The target is a DUF938 domain-containing protein from Alphaproteobacteria, possibly a single domain of it: MLKRVLPERGLVLEIGSGTGRHAAHFAPLLPGITWQPSDRDPDSFPSIDAWAQEATGEAARPGVPPDNIRPPNLRPPIVLDVTEEVWPIEQEAGRTGGPTGKQQVVAVFSANMIHIAPWDCCLGLLAGAGRILTTDPGGSGVSPGNKTGKQTTTTAGVLVLYGPFKRHGRHTAPSNESFDQSLRARDPSWGVRDLDAVADGAAARGLDLAKTVAMPANNLIAVFRRRG

The starting design is a minibinder of 79 residues: DDDDDDFDFNFGYFPEYRQQFQKFQDKVQNGEFTEEDFEELQEENEEFQETFGDDGSEESQAIQALFLLLILAYLIQNQ

Predicted complex (target, then binder):
């Protein structure tokens, strides 16, 4: 039945995958979507690989390398520094602006990284997302996709940021203020970001804040859509 | 044996959420996750926040992560 057909193929790039827990749960949920974990620090990669193996339900076996035991749609992690002008995934796609040659980047997802890094990393994330996310084929006067319908892209891609945010220069909860203070104590360039400032930086890079979803622990999901 | 220890979230003190999340996960995987289902998911998310908040438990964090992943899946499927 058409209801059992997987979603249109695409890739989700995760930035700052940390332990790999999100990737391991998401990949089995949407087997038609490729999940690409990444982190600046490859020291996290053994944890990411271990979580990927757990997601398969397969035990480690002699003669099978642990890093090869993963859901089919979950890729091995890559090293990614968001401040670089060209990300590794862009080099795979070549010069056409396509992200992976065969797959389009339908989402960029990051939990907390923009707070646990200097502001320039937030700007780098926004700039890279603006470069790699799929565009609405009808959003440009020269877009080739609008006469073929959804053949090349279905809709504009999204940047999804999860974590605490200030709103209008103010913390939304004492726990977020405490977290901000602890981050600044570790590095004065870190801190809980103001959603208004992130949205301004995103808009300058072709990403418009489309919605927010309130989450437990005074966190937010902030969804930005790639402008045509 | 290992089959009970597989990669599922520990719903421990929150057994009512196991059936709800399994329903949503099935709908996502089958391409049947609708806007009405998303509204229901958001209502469950709001109820969870009001009832339990952030108590720091591993079970509470697992449920928060599942809300996050299901919301993300909806956003991807409906783009």

The site spans a target helix bearing His22, His25, Phe26 and Leu29, and neighbouring strands bearing Trp35, Phe109, Val160 and Pro216. The binder lays the hydrophobic part of its third helix across this surface, while its first helix meets target Leu29 and its second meets target Pro216. All structures and effects on binding described here are computational predictions rather than measurements. Each trial edits the best binder so far, called the template.

## Trial 1: Position 70

The complex formed with the binder bearing Leu70 to Thr is predicted to be far looser than with the template. Leu70, in the third helix, rests against target Leu29, whereas the edited binder cannot be placed reliably. Threonine is shorter, more polar and less suited to helices, so it may weaken both this contact and the helix. The template is unchanged.

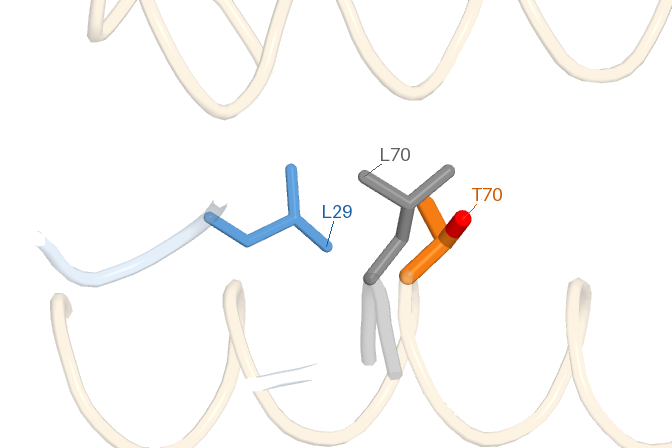
Binder Leu70 to Thr beside target Leu29, with the old side chain in gray, the new one in orange and the target in blue. Dashes in these pictures mark polar contacts in a single prediction; the text goes by what most predictions agree on, which may be fewer bonds.

## Trial 2: Positions 48 and 72

Together, Phe48 to Ile and Leu72 to Met are predicted to weaken binding greatly. Binder Phe48 contacts target Pro216, and binder Leu72 sits among target Phe26, Trp35, Phe109 and Val160. No dependable complex emerges, and both edits are dropped. Flexible methionine may fit this aromatic patch poorly, but losing the ring at position 48 could equally be responsible.

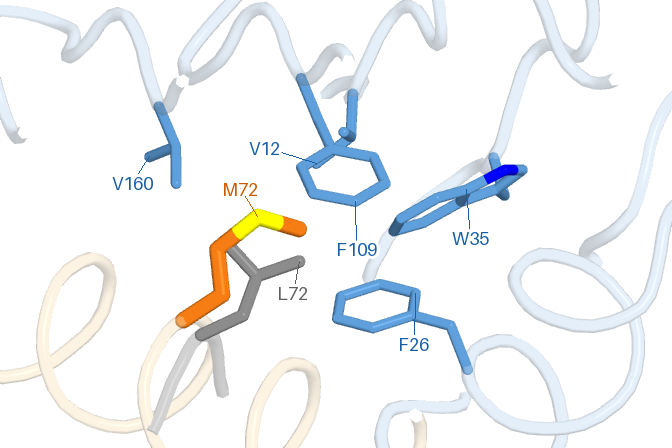
Binder Leu72 to Met among target Val12, Phe26, Trp35, Phe109 and Val160.

## Trial 3: Positions 64 and 70

The form carrying Gln64 to Asp and Leu70 to Ile is expected to grip the target far less tightly. The original residues touch target Pro216 and Leu29 respectively, and their replacements leave the binding arrangement uncertain. Both edits lower helix propensity, which may unsettle the third helix, although their effects cannot be separated. Neither is kept.

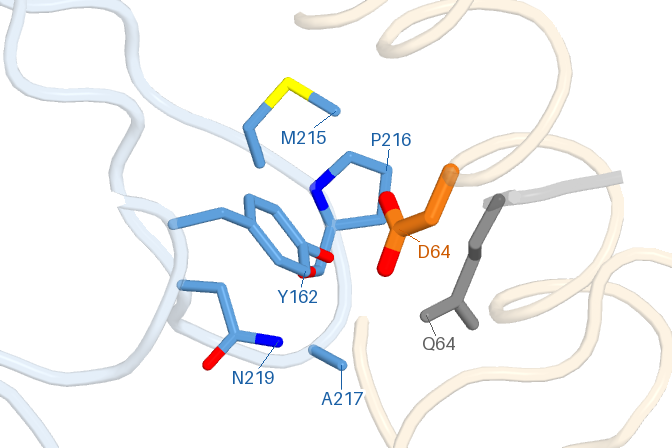
Binder Gln64 to Asp near target Tyr162, Met215, Pro216, Ala217 and Asn219.

## Trial 4: Position 25

Given Gln25 to Phe, expected binding is greatly diminished. Gln25, in the first helix, lies against target Leu29. Phenylalanine might seem a natural partner for leucine, yet the variant finds no convincing placement, perhaps because a rigid ring crowds this spot. The template retains glutamine.

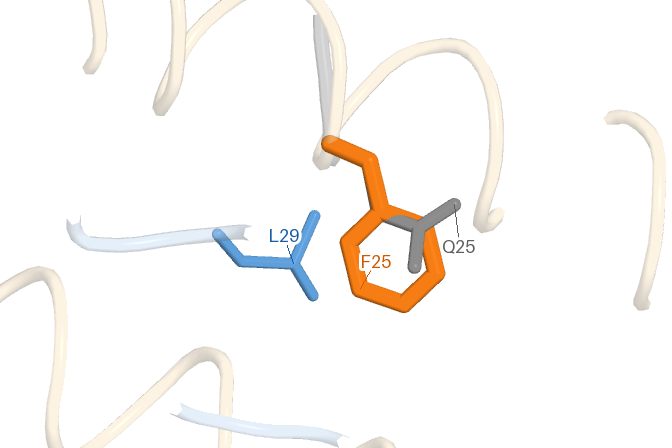
Binder Gln25 to Phe beside target Leu29.

## Trial 5: Position 79

Applied to the template, Gln79 to Arg is predicted to benefit binding. The binder's terminal glutamine offers only a hydrogen bond from its backbone to target Thr155. Arginine forms a salt bridge with target Glu8 and lies along target Val106, Thr155 and Val158. It also hydrogen bonds to the backbone of target Ala156 and, through its own backbone, to target Arg225.

Its long stem and charged tip plausibly anchor the end of the chain. Elsewhere, binder Phe38 gains contact with target Val213, while binder Asn45 and Gln49 lose their hydrogen bonds to target Ala214. This design becomes the template.

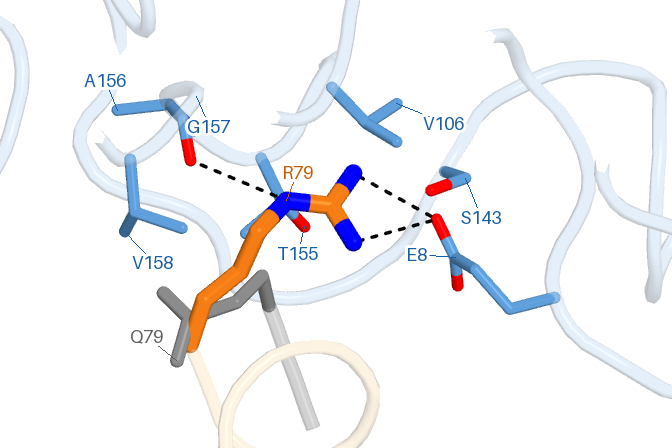
Binder Gln79 to Arg among target Glu8, Val106, Thr155, Ala156 and Val158.

## Trial 6: Position 70

For modelled binding, Leu70 to Glu is harmful. Glutamate only grazes target Leu29, where leucine sits snugly, and binder Leu68 loses contact with target Met215. Read alongside the threonine result, this suggests that position 70 benefits from leucine's nonpolar reach. The edit is discarded.

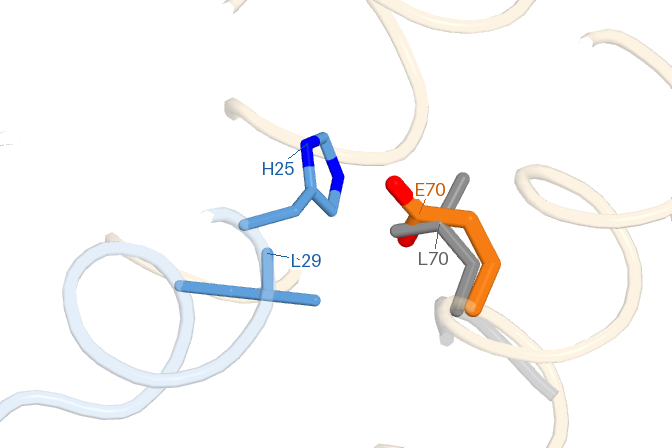
Binder Leu70 to Glu near target His25 and Leu29.

## Trial 7: Position 45

With Asn45 to Glu, the predicted complex is much looser. In the template, Asn45 of the second helix leans on target Pro216. The variant yields no trustworthy contacts to inspect, but a longer, charged side chain may be hard to accommodate against a nonpolar ring. Asparagine stays.

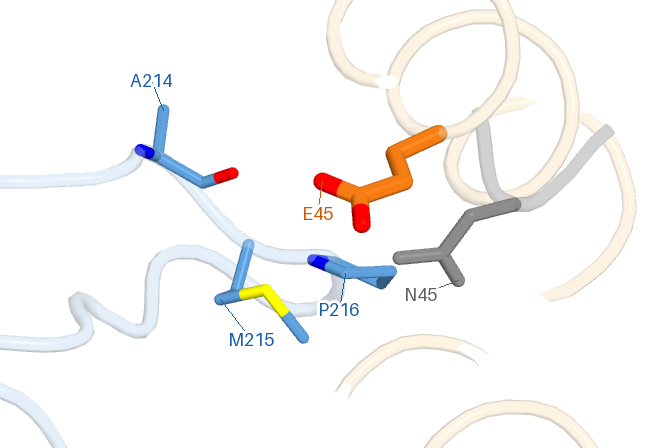
Binder Asn45 to Glu beside target Ala214, Met215 and Pro216.

## Trial 8: Positions 58 and 76

In the computational screen, Glu58 to Ala with Ile76 to Ser is predicted to weaken binding sharply. Binder Glu58 merely brushes target Arg21, whereas binder Ile76 nestles against target Phe26 and Ala107. The variant has no well-defined position and is set aside. Losing hydrophobic bulk at position 76 is a plausible cause, though the pair does not isolate it.

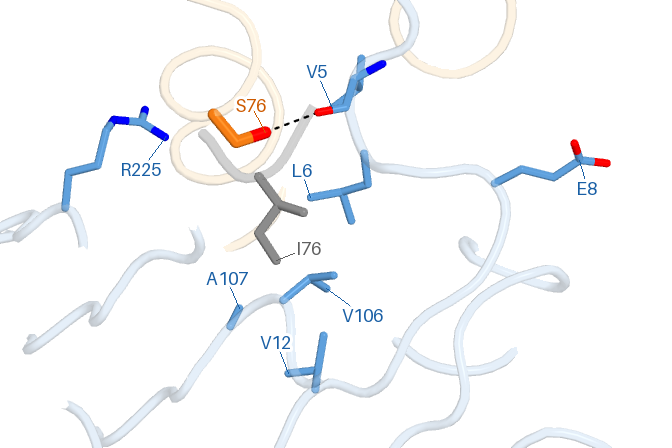
Binder Ile76 to Ser near target Val5, Leu6, Val12, Val106 and Ala107.

## Trial 9: Position 58

The Glu58 to Ser form is predicted to hold the target less tightly. Glutamate's marginal contact with target Arg21 gives way to no persistent contact at all. Opposite charges attract even without close packing, which may explain the cost of removing this acid. The template keeps Glu58.

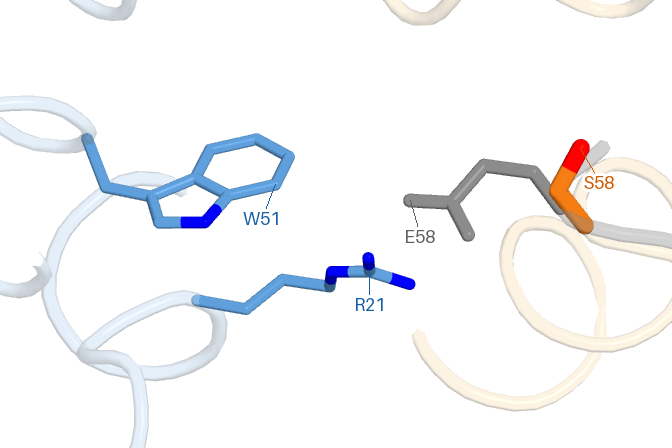
Binder Glu58 to Ser near target Arg21 and Trp51.

## Trial 10: Position 79

Given Arg79 to Lys, computed binding is severely diminished. Arginine engages target Glu8, Ala156 and their neighbours, while the lysine variant cannot be positioned with confidence. Positive charge alone therefore seems insufficient, and arginine's broad, hydrogen-bonding guanidinium group may be what matters. Arginine is retained.

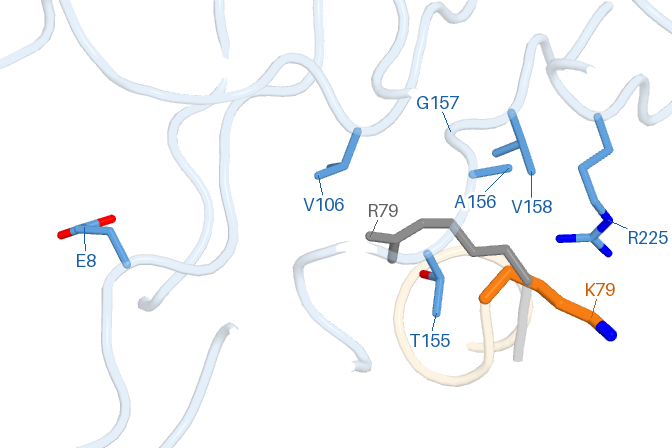
Binder Arg79 to Lys among target Glu8, Val106, Thr155, Ala156, Val158 and Arg225.

## Trial 11: Positions 31 and 79

Applied together, Gly31 to Glu and Arg79 to Thr are predicted to be detrimental to binding. Binder loop position 31 exchanges a glancing contact with target Arg4 for a salt bridge with target Arg9. Of arginine's interactions, binder Thr79 preserves only the backbone hydrogen bond to target Arg225. That loss probably outweighs the new bridge, though replacing a loop glycine may carry its own cost. The contacts do not explain why this pair fares less badly than lysine. Neither edit is carried forward.

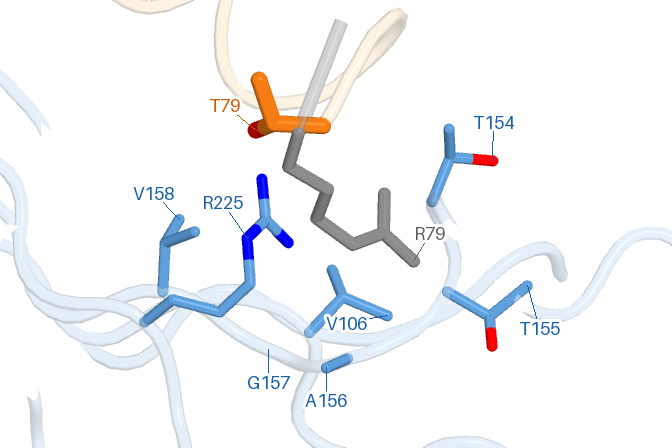
Binder Arg79 to Thr near target Val106, Thr155, Ala156, Val158 and Arg225.

## Trial 12: Position 9

For predicted binding, Phe9 to Lys is beneficial. Phe9, in a binder loop, contacts target His25, but lysine has no stable partner on the target. Binder Leu66 now meets that histidine instead, while binder Phe38 and Leu68 lose contact with target Val213 and Met215 respectively. Removing the ring may let the third helix settle against the histidine, although the contacts do not clearly explain the gain. The edit joins the template.

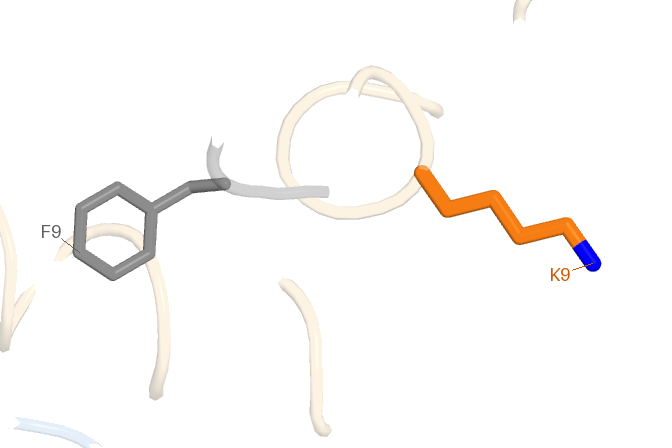
Binder Phe9 to Lys, with the old binder laid onto the new pose and no target residue close enough to draw.

## Trial 13: Positions 65 and 77

The complex with the binder bearing Ala65 to Asp and Gln77 to Lys is predicted to be looser than with the template. Binder Ala65 lightly touches target Arg21 and His22, and aspartate forms a salt bridge with that arginine. Position 77 trades a faint contact with target Leu30 for one with target Glu8.

Elsewhere, despite some gains along the second helix, binder Val28 leaves target Leu30, and binder Gln29 and Gln42 lose hydrogen bonds to the target backbone. The new bridge may come at the expense of overall fit, but either edit could be responsible. Both are dropped.

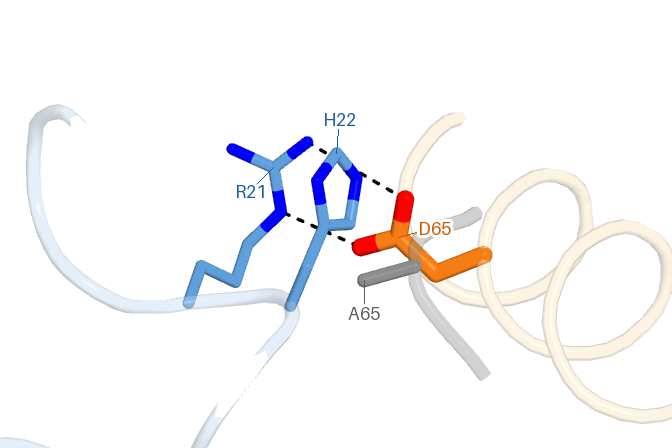
Binder Ala65 to Asp beside target Arg21 and His22.

## Trial 14: Position 28

Val28 to Met is predicted to weaken binding greatly. Valine fits against target Leu29 and Leu30, whereas methionine keeps only a slight contact with the former. Binder Gln29 and Gln42 again lose their hydrogen bonds to the backbones of target Leu29 and Ala214. The longer side chain appears to shift the binder, and the template keeps the compact valine.

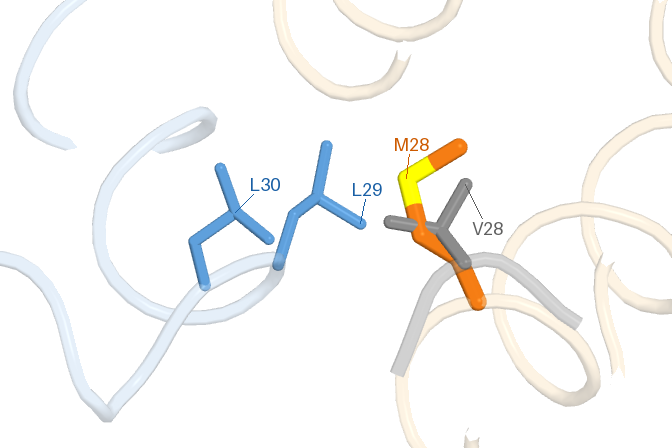
Binder Val28 to Met beside target Leu29 and Leu30.

## Trial 15: Positions 62 and 69

The form carrying Ala62 to Glu and Leu69 to Ile is predicted to grip the target more tightly. Alanine scarcely reaches target Arg21, whereas glutamate forms a salt bridge with it, hydrogen bonds to target His25 and rests on target Trp51. Isoleucine preserves leucine's contacts with target His22, His25 and Phe26, while binder Ala73 loses touch with target Leu29. The new polar contacts offer one explanation, but neither edit is tested alone. Both are kept.

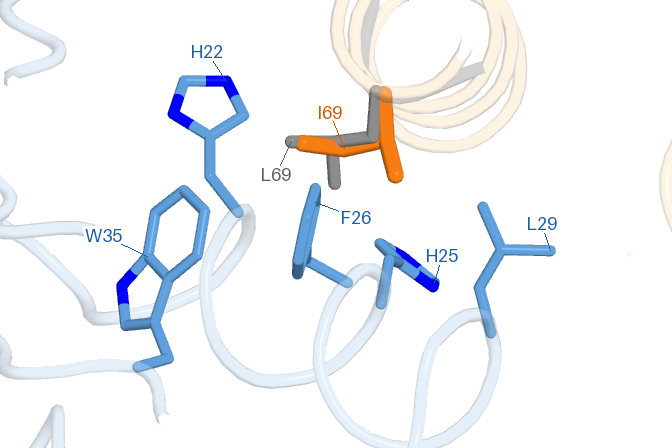
Binder Leu69 to Ile among target His22, His25, Phe26, Leu29 and Trp35.

## What the target favors

The best design combines Gln79 to Arg, Phe9 to Lys, Ala62 to Glu and Leu69 to Ile: DDDDDDFDKNFGYFPEYRQQFQKFQDKVQNGEFTEEDFEELQEENEEFQETFGDDGSEESQEIQALFLILILAYLIQNR

Its interface is modelled with confidence, and its predicted binding is far better than that of the starting design.

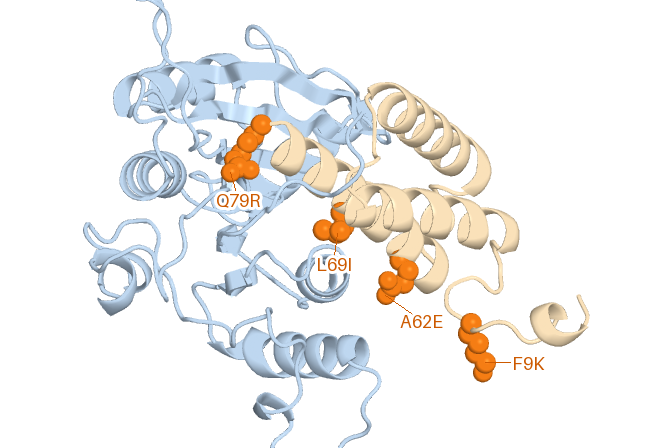
The final complex, with the target in pale blue, the binder in pale orange and side chains that differ from the start as orange spheres.

The predictions favor a hydrophobic helix at the centre of the interface, with binder Leu68, Ile69, Leu72, Leu75 and Ile76 covering target His22, Phe26 and the adjoining strands. Around target Leu29, they favor glutamine at binder position 25, compact valine at 28 and leucine at 70. Against target Pro216, neutral asparagine at position 45 is preferred to glutamate.

Charge is favored at the ends of the central helix. Binder Glu58 and Glu62 face target Arg21, although the evidence for Glu62 comes from a paired edit. At the other end, binder Arg79 reaches target Glu8, and lysine is no substitute. Position 9 does better with lysine than with a ring on target His25. The predictions argue against polar replacements in the hydrophobic contacts, added bulk at positions 25 and 28, and salt bridges gained while established contacts are lost.